Researcher: The target is the phosphocarrier protein HPr from Planctomycetota: MDKSATRRVVVSRPTGLHARPCVAVATMARRFRSKIKVRCHRQTVDASDVLQLLTLGAGQGTELVLLADGPDAEEALDALEQLFANDFVLPETFGKSAGGE

The starting binder is an antibody Fv: VH: EVQLVQSGAEVKKPGESLKISCQAFGYTSNNQRTEWIRQMPGQGLEWIGLIYLVTSKTNYNENFKGQATLSADKSSSTAYLQWSSLKASDTAMYFCARAIFTPFSLYNLSYWGQGTMVTVSS VL: DVVMTQTPLSLPVTPGEPASISCTSGQSLLQSNGTVRRHWYLQKPGQSPKLLIYKVSNRFSGVPDRFSGSGSGTDFTLKISRVEAEDVGVYFCSQVVNRTFTFGQGTKLEIK

This is the structural model for those sequences.
């Protein structure tokens, strides 16, 4: 059963949501089965698309709304929220044998 | 693999301040979020707050705002808990912990420090 | 605001017998899928807590398969199929809402 969820995040990076953060967001979004979008004001874009993310032009302090639809929507939003809070440093991926998935 | 090492036990008097540390070893930097939990003698676990070492962004338990201050030194993978104006009721074991941060496994505190016993008495 | 009610608080068990510990989140403030943020920890005497079960039903690395978790909605349960002496300690359930951790009161499991 697909789930719908939203999460608010803030761009804390002084240089804003430039290419490297956008690549990190897209990379994280692609790991989930849910469809993930990012809304800035009235513009909504695909979180898995670096070029679309760049069009948001979100500067430091900008509040964004993450929207997820799918079976892993909450997990996706949790991961993306952490990514924003941790300066877009992608996590190490632990496989099933690495503990604590 | 990951090891969290906390500073040693402390004996304090009421009104004194506290600063304890939690340093991570074993693997570096990609998981730089540290949680703080305390346990009063014979009691359960109380979450104090968290800090992201890279950004110094914090989130506190409302019950401890104004008492606890979290800070970090990213270069040494060290988080600090400061507690102002200690009371006898702040006597507790203080733990740091970290989750394994993966895309599908968040908020499960997988690595715990050994704890720092803080005794506040006159 | 989230209240975690853990039962029982004291659990004397004969070795080899099963044990069951329940945890209830009693508030409508729960997010629609709180299941992914519900975990169990074991604190053995004199030790730091250790993660036992994450996301309701997944055993953490190194946890024996006699431990199992289940639950849905506001309720979740930890079961031990056959208690061993090494299982003595305090069991804590936990939940995370809006990045705020809440722990149950703890269940002291002891051999009688």
């Amino acid at each position: 059963m697909d789930k719908s969820a939203t999460r608010r995040v803030v761009v804390s990076r002084p240089t804003g949501l430039h290419a490297r953060p956008c690549v990190a967001v897209a990379t994280m979004a692609r790991r989930f089965r849910s469809k993930i979008k990012v809304r800035c004001h009235r513009q909504t874009v695909d979180a898995s698309d670096v070029l679309q993310l760049l069009t948001l032009g979100a500067g430091q302090g900008t509040e964004l709304v993450l929207l997820a639809d799918g079976p892993d929507a909450e997990e996706a939003l949790d991961a993306l929220e952490q990514l924003f809070a941790n300066d877009f440093v992608l996590p190490e991926t632990f496989g099933k044998s690495a503990g604590g998935e | 693999e990951v090891q969290l090492v906390q500073s040693g036990a402390e004996v304090k008097k009421p009104g004194e301040s506290l600063k304890i540390s939690c340093q991570a070893f074993g693997y570096t930097s990609n998981n730089q979020r540290t949680e703080w939990i305390r346990q009063m003698p014979g009691q359960g676990l109380e979450w104090i707050g968290l800090i992201y070492l890279v950004t110094s962004k914090t989130n506190y338990n409302e019950n401890f705002k104004g008492q606890a201050t979290l800070s970090a030194d990213k270069s040494s993978s060290t988080a600090y808990l400061q507690w102002s104006s200690l009371k006898a009721s702040d006597t507790a074991m203080y733990f740091c912990a970290r989750a394994i941060f993966t895309p599908f496994s968040l908020y499960n505190l997988s690595y715990w420090g050994q704890g720092t016993m803080v005794t506040v008495s006159s | 605001d989230v209240v975690m009610t853990q039962t029982p608080l004291s659990l004397p068990v004969t070795p080899g017998e099963p044990a069951s510990i329940s945890c209830t989140s009693g508030q409508s403030l729960l997010q629609s899928n709180g299941t992914v943020r519900r975990h169990w920890y074991l604190q053995k005497p004199g030790q730091s807590p250790k993660l036992l079960i994450y996301k309701v039903s997944n055993r953490f690395s190194g946890v024996p398969d006699r431990f199992s978790g289940s639950g849905s909605g506001t309720d979740f349960t930890l079961k031990i199929s056959r208690v061993e002496a090494e299982d003595v300690g305090v069991y804590f359930c936990s939940q995370v809402v809006n990045r705020t951790f809440t722990f149950g009161q703890g269940t002291k499991l002891e051999i009688k």

Where does it sit?

Modeller: All structures and binding outcomes here are computed predictions, not measurements. The heavy chain lies against target Q82, A85 and N86, and reaches M28, F32 and P91. The light chain meets the target's acidic E74, D78 and E81. Numbering is sequential along each chain, and binder residues are labelled heavy or light.

Researcher: Do heavy Y52M, light Q31L and light F60N make the binder stickier?

Modeller: No, it is predicted to be far less sticky. Heavy Y52 rests against target Q82, A85 and N86, while neither light residue has a steady contact. Losing the tyrosine ring may be costly, but the variant has no reliable pose to confirm that.

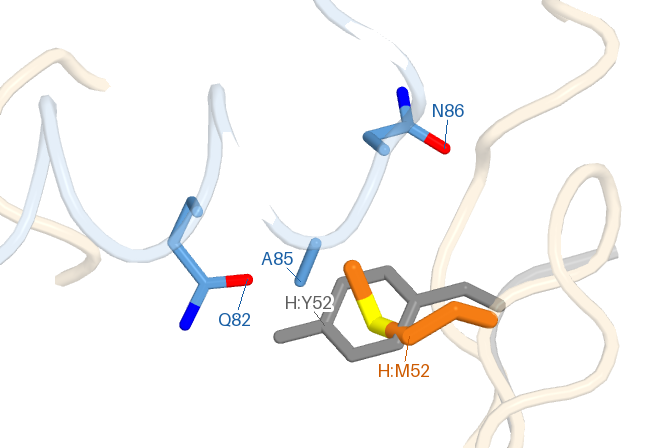
Heavy Y52M is overlaid on the earlier pose, with the old side chain gray, the new one orange and target Q82, A85 and N86 blue. In every panel, a dashed line is a polar contact in that particular model; the description keeps to bonds found in a majority of the models.

Researcher: What is the effect of heavy N31Y, F101W and F104R?

Modeller: Favourable: predicted binding improves. Heavy W101 keeps the phenylalanine's contacts with target Q82 and P91 and adds M28 and A79. Heavy F104 only leaned on target R31, whereas arginine hydrogen-bonds to that backbone, meets F32 and forms salt bridges with D72 and E75. Heavy Y31 just grazes the target. A broader ring and complementary charge probably help, though their shares are unknown. This becomes the best design so far.

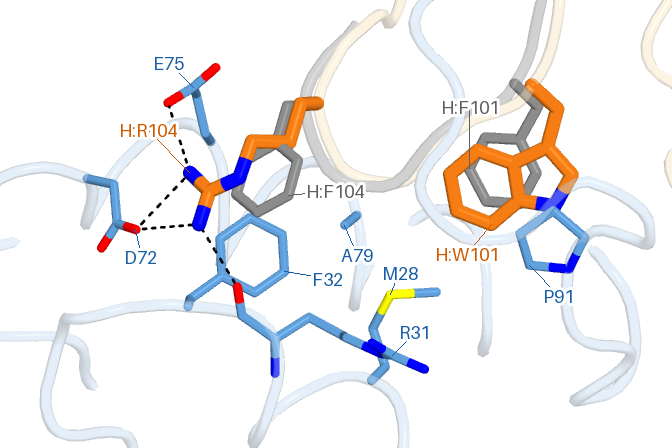
Heavy F101W and F104R are shown with target M28, R31, F32, D72, E75, A79 and P91.

Researcher: Would you expect heavy R33Y and Y111I to loosen the hold?

Modeller: Yes, the modelled hold loosens greatly. Heavy R33 hydrogen-bonds to target Q82, while heavy Y111 has no steady partner on the target. Disrupting that bond could be responsible, but the variant cannot be placed with confidence.

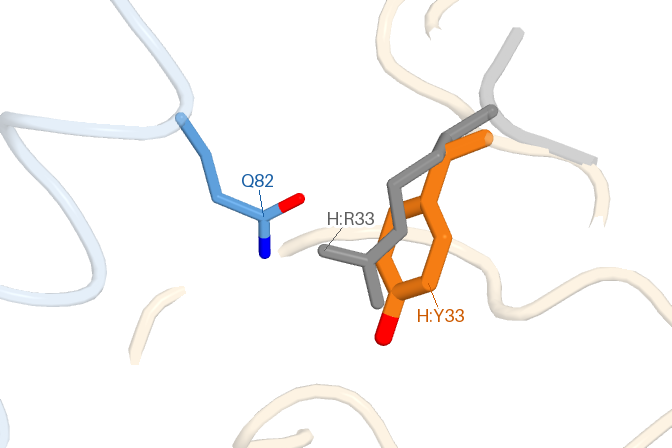
Heavy R33Y is overlaid on the earlier pose beside target Q82.

Researcher: Is it stickier with heavy N30S, heavy Y52D and light S61D?

Modeller: No, far less sticky in the prediction, with no dependable pose. Beforehand, the heavy N30 backbone bonds to target N86, heavy Y52 bonds to target Q82 and covers A85, and light S61 is unengaged. Both steps replacing heavy Y52 fare badly, which suggests its ring matters, although neither isolates it.

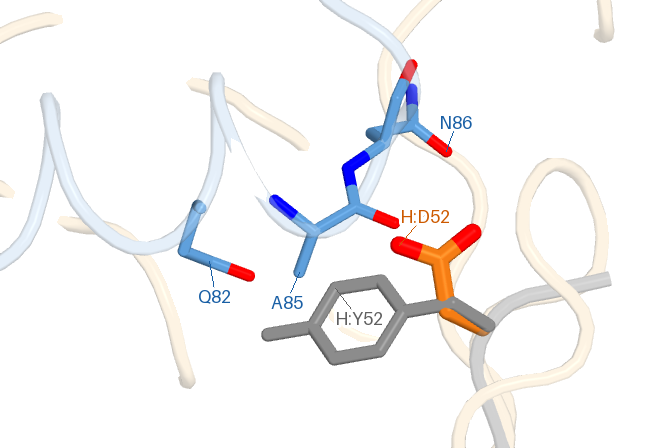
Heavy Y52D is overlaid on the earlier pose near target Q82, A85 and N86.

Researcher: How would you characterise heavy T28I with S105R?

Modeller: Unfavourable: computed binding suffers. Heavy position 28 brushes target E92 either way. Heavy R105 gains a salt bridge to target E101, but the binder shifts, separating heavy V54 from target D87 and heavy R104 from the target R31 backbone. The new bridge apparently fails to offset the rearrangement.

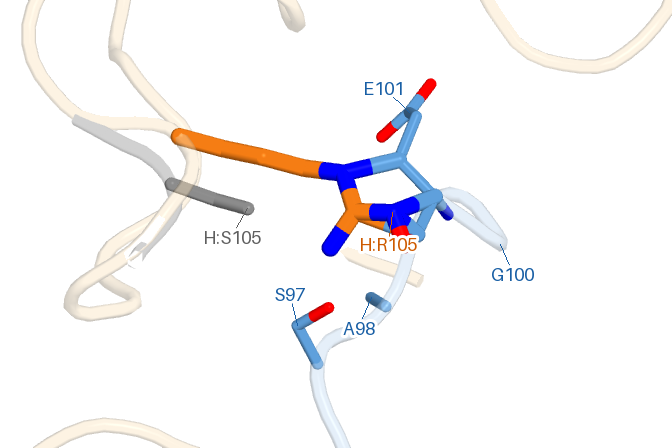
Heavy S105R appears with target S97, A98, G100 and E101.

Researcher: Would heavy V54T and light N33S loosen the hold?

Modeller: No, they are predicted to tighten it. Heavy V54 lay against target D87, while threonine, similar in size but bearing a hydroxyl, hydrogen-bonds to target N86. Light position 33 has no steady contact either way, so the new bond is the likelier explanation. Both changes carry forward.

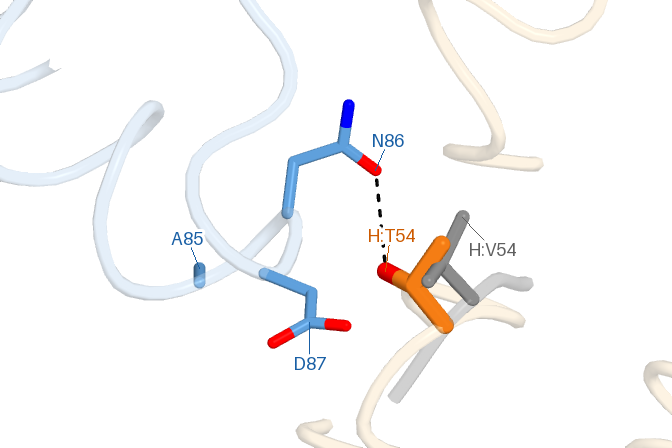
Heavy V54T is shown beside target A85, N86 and D87.

Researcher: Do heavy S110D, light Q31Y and light V97R make it stickier?

Modeller: No, it is expected to be less sticky. None of the original residues holds the target, and among the replacements only light Y31 reaches it, skimming target E74. The contacts do not explain the decline.

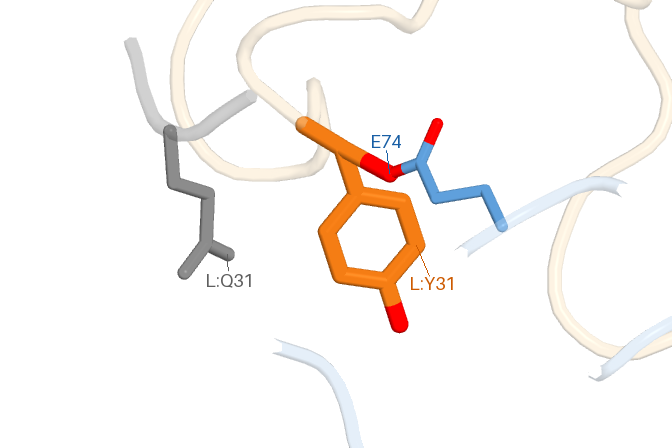
Light Q31Y appears near target E74, with the old binder overlaid on the new pose.

Researcher: What do heavy W101R, light G34V and light R99Y do to binding?

Modeller: Predicted binding suffers, and the pose is different. Heavy position 101 leaves target M28, A79, Q82 and P91 for a salt bridge with E81, close to the like-charged R7. Light position 99 gives up its own bridge to target E81 for D78, A79 and F94, and light V34 meets target A85. These gains seem a poor exchange for the tryptophan's packing and the original bridge.

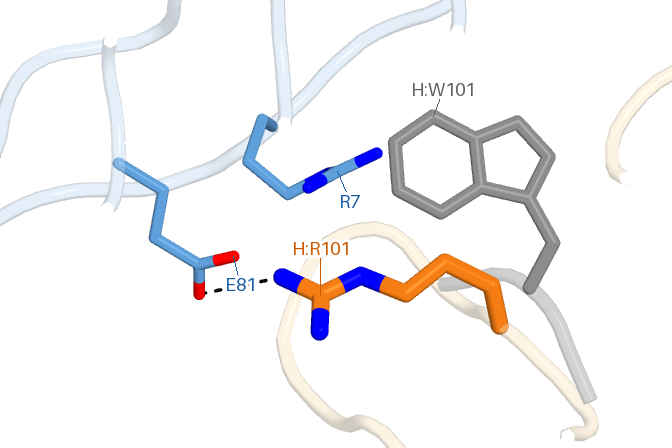
Heavy W101R appears with target R7 and E81, with the old binder overlaid on the new pose.

Researcher: Would heavy T54V, T55S and R104K weaken the grip?

Modeller: Yes, the modelled grip weakens. The pose shifts, and heavy position 54 loses its bond to target N86. Heavy S55 picks up that partner but leaves target A85 and D87. Heavy K104 barely reaches target E75, where arginine bridged both D72 and E75, so positive charge alone may be insufficient.

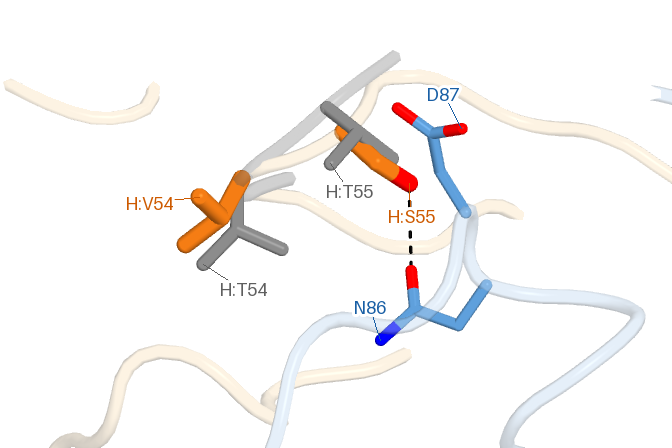
Heavy T55S and T54V appear with target N86 and D87, with the old binder overlaid on the new pose.

Researcher: Is it stickier with just light Q31Y and V97R?

Modeller: No, about equally sticky by prediction, so neither is kept. Unlike the glutamine, light Y31 lies against target E74 and hydrogen-bonds to D78, without evident benefit. Light R97 stays unengaged. Since this pair fares worse alongside heavy S110D, that aspartate is the likely liability in the earlier step.

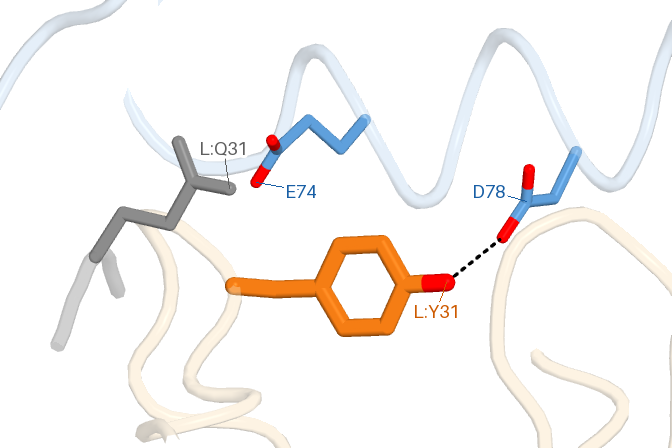
Light Q31Y appears with target E74 and D78, with the old binder overlaid on the new pose.

Researcher: How would you characterise heavy Q32G with light Q31Y?

Modeller: Favourable: computed binding improves. Heavy position 32 keeps its backbone bond to target N86, and light Y31 settles against target E74. Elsewhere, heavy W101 gains target L90 and heavy T102 bonds to the target E101 backbone. Glycine may give the loops room to adjust, though it is not tried alone. Both changes join the best design so far.

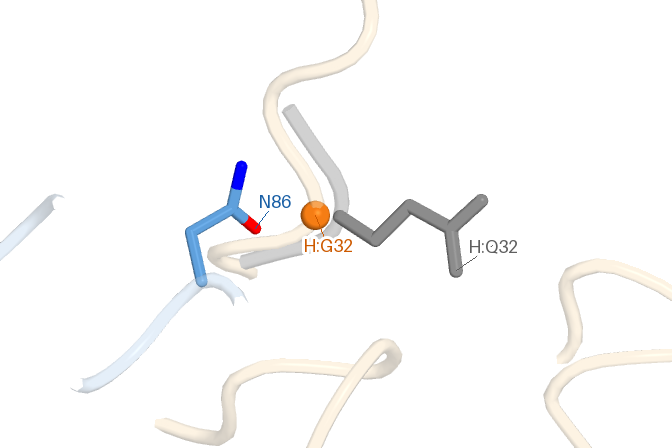
Heavy Q32G is shown beside target N86.

Researcher: Would you expect heavy I100A, heavy L106S and light V36S to loosen the hold?

Modeller: Yes, the predicted hold loosens. Heavy I100 grazed target G99 and heavy L106 rested on target G100, and the smaller replacements lose those contacts. Light S36 gains hydrogen bonds to target E74 and D78, but the binder shifts and heavy W101 loses target L83 and N86. The larger hydrophobic side chains may support the heavy loop's shape.

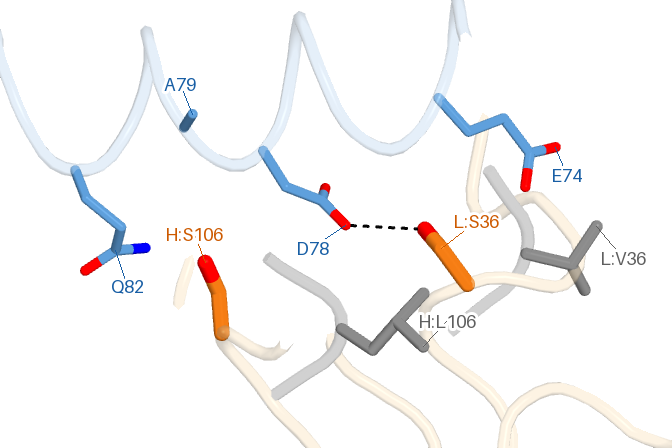
Heavy L106S and light V36S appear with target E74, D78, A79 and Q82, with the old binder overlaid on the new pose.

Researcher: Do heavy N108S and light T35N make it stickier?

Modeller: No, it is computed to be far less sticky. Heavy N108 hydrogen-bonds to the target G99 backbone, and light T35 to target E75. Neither replacement keeps a steady contact. Both remain polar, so reach and geometry probably matter here.

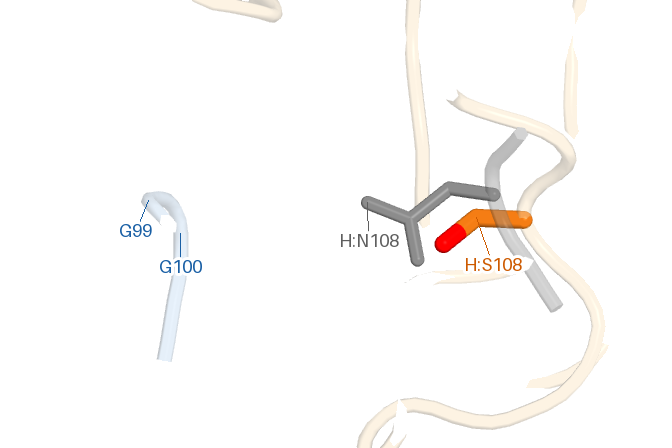
Heavy N108S is shown with target G99 and G100.

Researcher: What is the effect of heavy A99K, I100A and L106S?

Modeller: Very unfavourable: predicted binding falls sharply. Heavy K99 gains a hydrogen bond to target Q82, but the shortened side chains again lose target G99 and G100. The pose shifts and heavy W101 loses target V89 and L90. Both steps that trim these residues disturb the tryptophan, consistent with a supporting role.

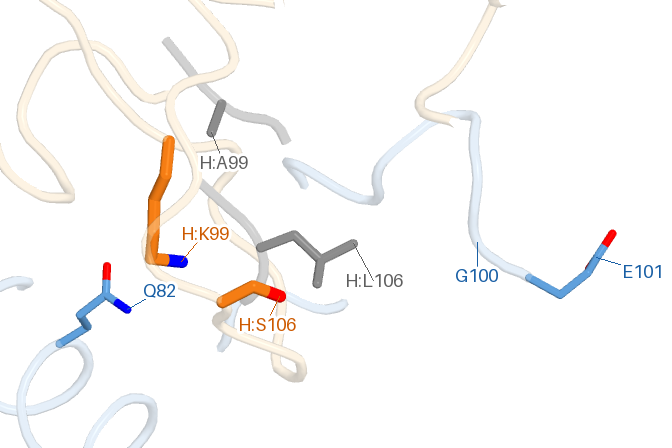
Heavy L106S and A99K are shown with target Q82, G100 and E101.

Researcher: Would heavy N30H, light S32I and light S33T loosen the hold?

Modeller: Yes, it is expected to loosen. The original residues only brush the target. Afterwards light T33 meets target K3, the other replacements have no steady contact, and heavy T54 loses its packing against target N86. These small differences leave the cause uncertain.

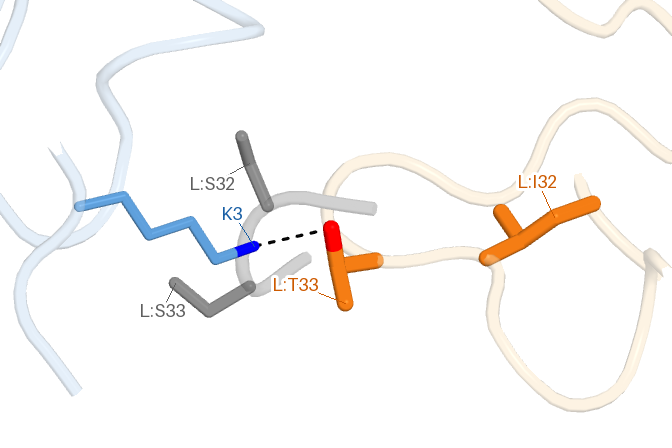
Light S33T and S32I appear near target K3, with the old binder overlaid on the new pose.

Researcher: Is it stickier with heavy T102G and N108S?

Modeller: No, far less sticky in the model. Their respective bonds to the backbones of target E101 and G99 disappear, the glycine merely skims target Q82 and F94, and the pose shifts. Heavy N108S again accompanies a large loss, which implicates it without isolating it.

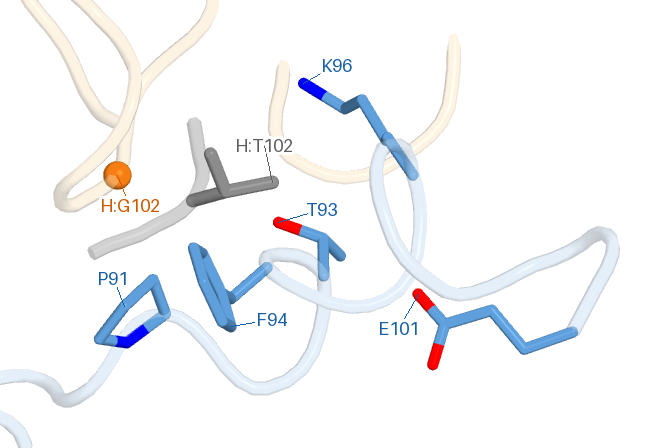
Heavy T102G is shown with target P91, T93, F94, K96 and E101.

Researcher: How do heavy N30H, G32M and Y107M affect binding?

Modeller: Unfavourably: modelled binding suffers. Heavy H30 gains contact with target E92, but heavy M32 loses the backbone bond to target N86. Heavy M107, lacking tyrosine's ring and hydroxyl, loses the packing and hydrogen bond at target Q82. Either loss could contribute.

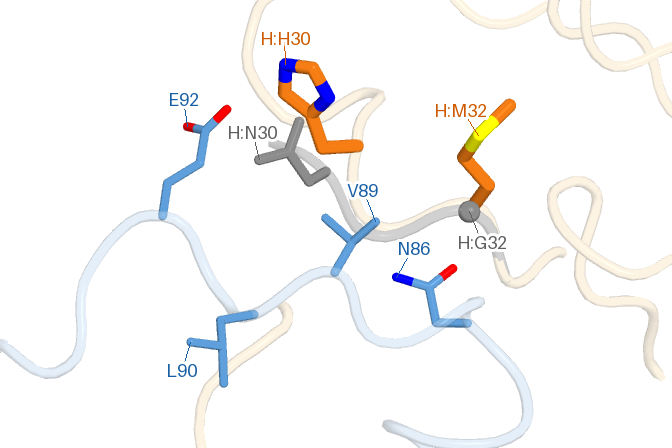
Heavy N30H and G32M are shown with target N86, V89, L90 and E92.

Researcher: Would heavy T55E and S105D loosen the hold?

Modeller: Yes, the predicted hold loosens greatly. Heavy position 55 trades its bond to the target A85 backbone for one to S12, and loses D87. Heavy S105 bonded to target Q82, whereas aspartate only grazes target E101. Adding negative charge against an acidic surface may compound those losses.

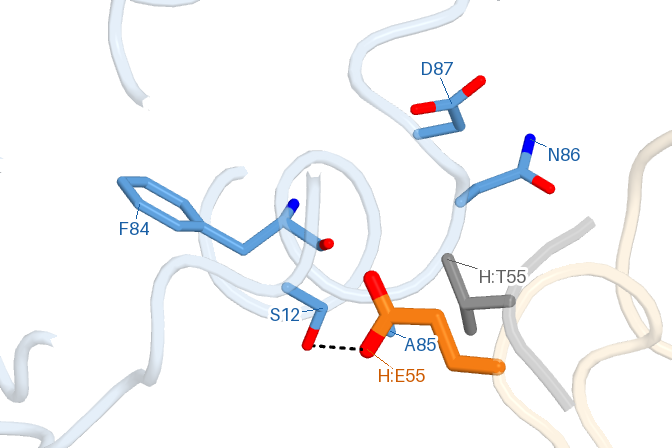
Heavy T55E is shown with target S12, F84, A85, N86 and D87.

Researcher: Which design is best overall?

Modeller: The one carrying heavy N31Y, Q32G, V54T, F101W and F104R with light Q31Y and N33S. It is predicted to bind far better than the start, with a confidently modelled interface. Its sequence is: VH: EVQLVQSGAEVKKPGESLKISCQAFGYTSNYGRTEWIRQMPGQGLEWIGLIYLTTSKTNYNENFKGQATLSADKSSSTAYLQWSSLKASDTAMYFCARAIWTPRSLYNLSYWGQGTMVTVSS VL: DVVMTQTPLSLPVTPGEPASISCTSGQSLLYSSGTVRRHWYLQKPGQSPKLLIYKVSNRFSGVPDRFSGSGSGTDFTLKISRVEAEDVGVYFCSQVVNRTFTFGQGTKLEIK

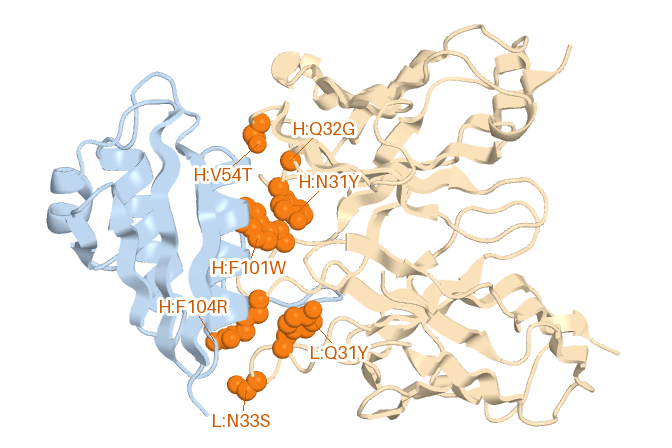
The final complex shows the target in pale blue and the binder in pale orange, with side chains that differ from the start as orange spheres.

Researcher: What does this target want from a binder?

Modeller: The predictions favour a large aromatic at heavy 101, against target Q82, L83 and V89 to P91, with heavy P103 beside target M28 and F94. They favour arginines facing the acidic patch: heavy R104 at target D72 and E75, light R37 at target D78, and light R99 at target E81.

They also favour well-placed hydrogen bonds. Heavy Y52, S105 and Y107 meet target Q82, the heavy threonines at 54 and 55 meet target N86 and A85, and heavy T102 and N108 hold the backbone of the target's tail. Glycine at heavy 32 and tyrosine at light 31 are favoured together.

Because the changes come in groups, individual preferences remain inferences. Still, the predictions argue against replacing heavy Y52 or W101, trimming heavy I100, T102, L106 or N108, and adding acidic side chains near this acidic site. They seldom favour a new contact that displaces established ones.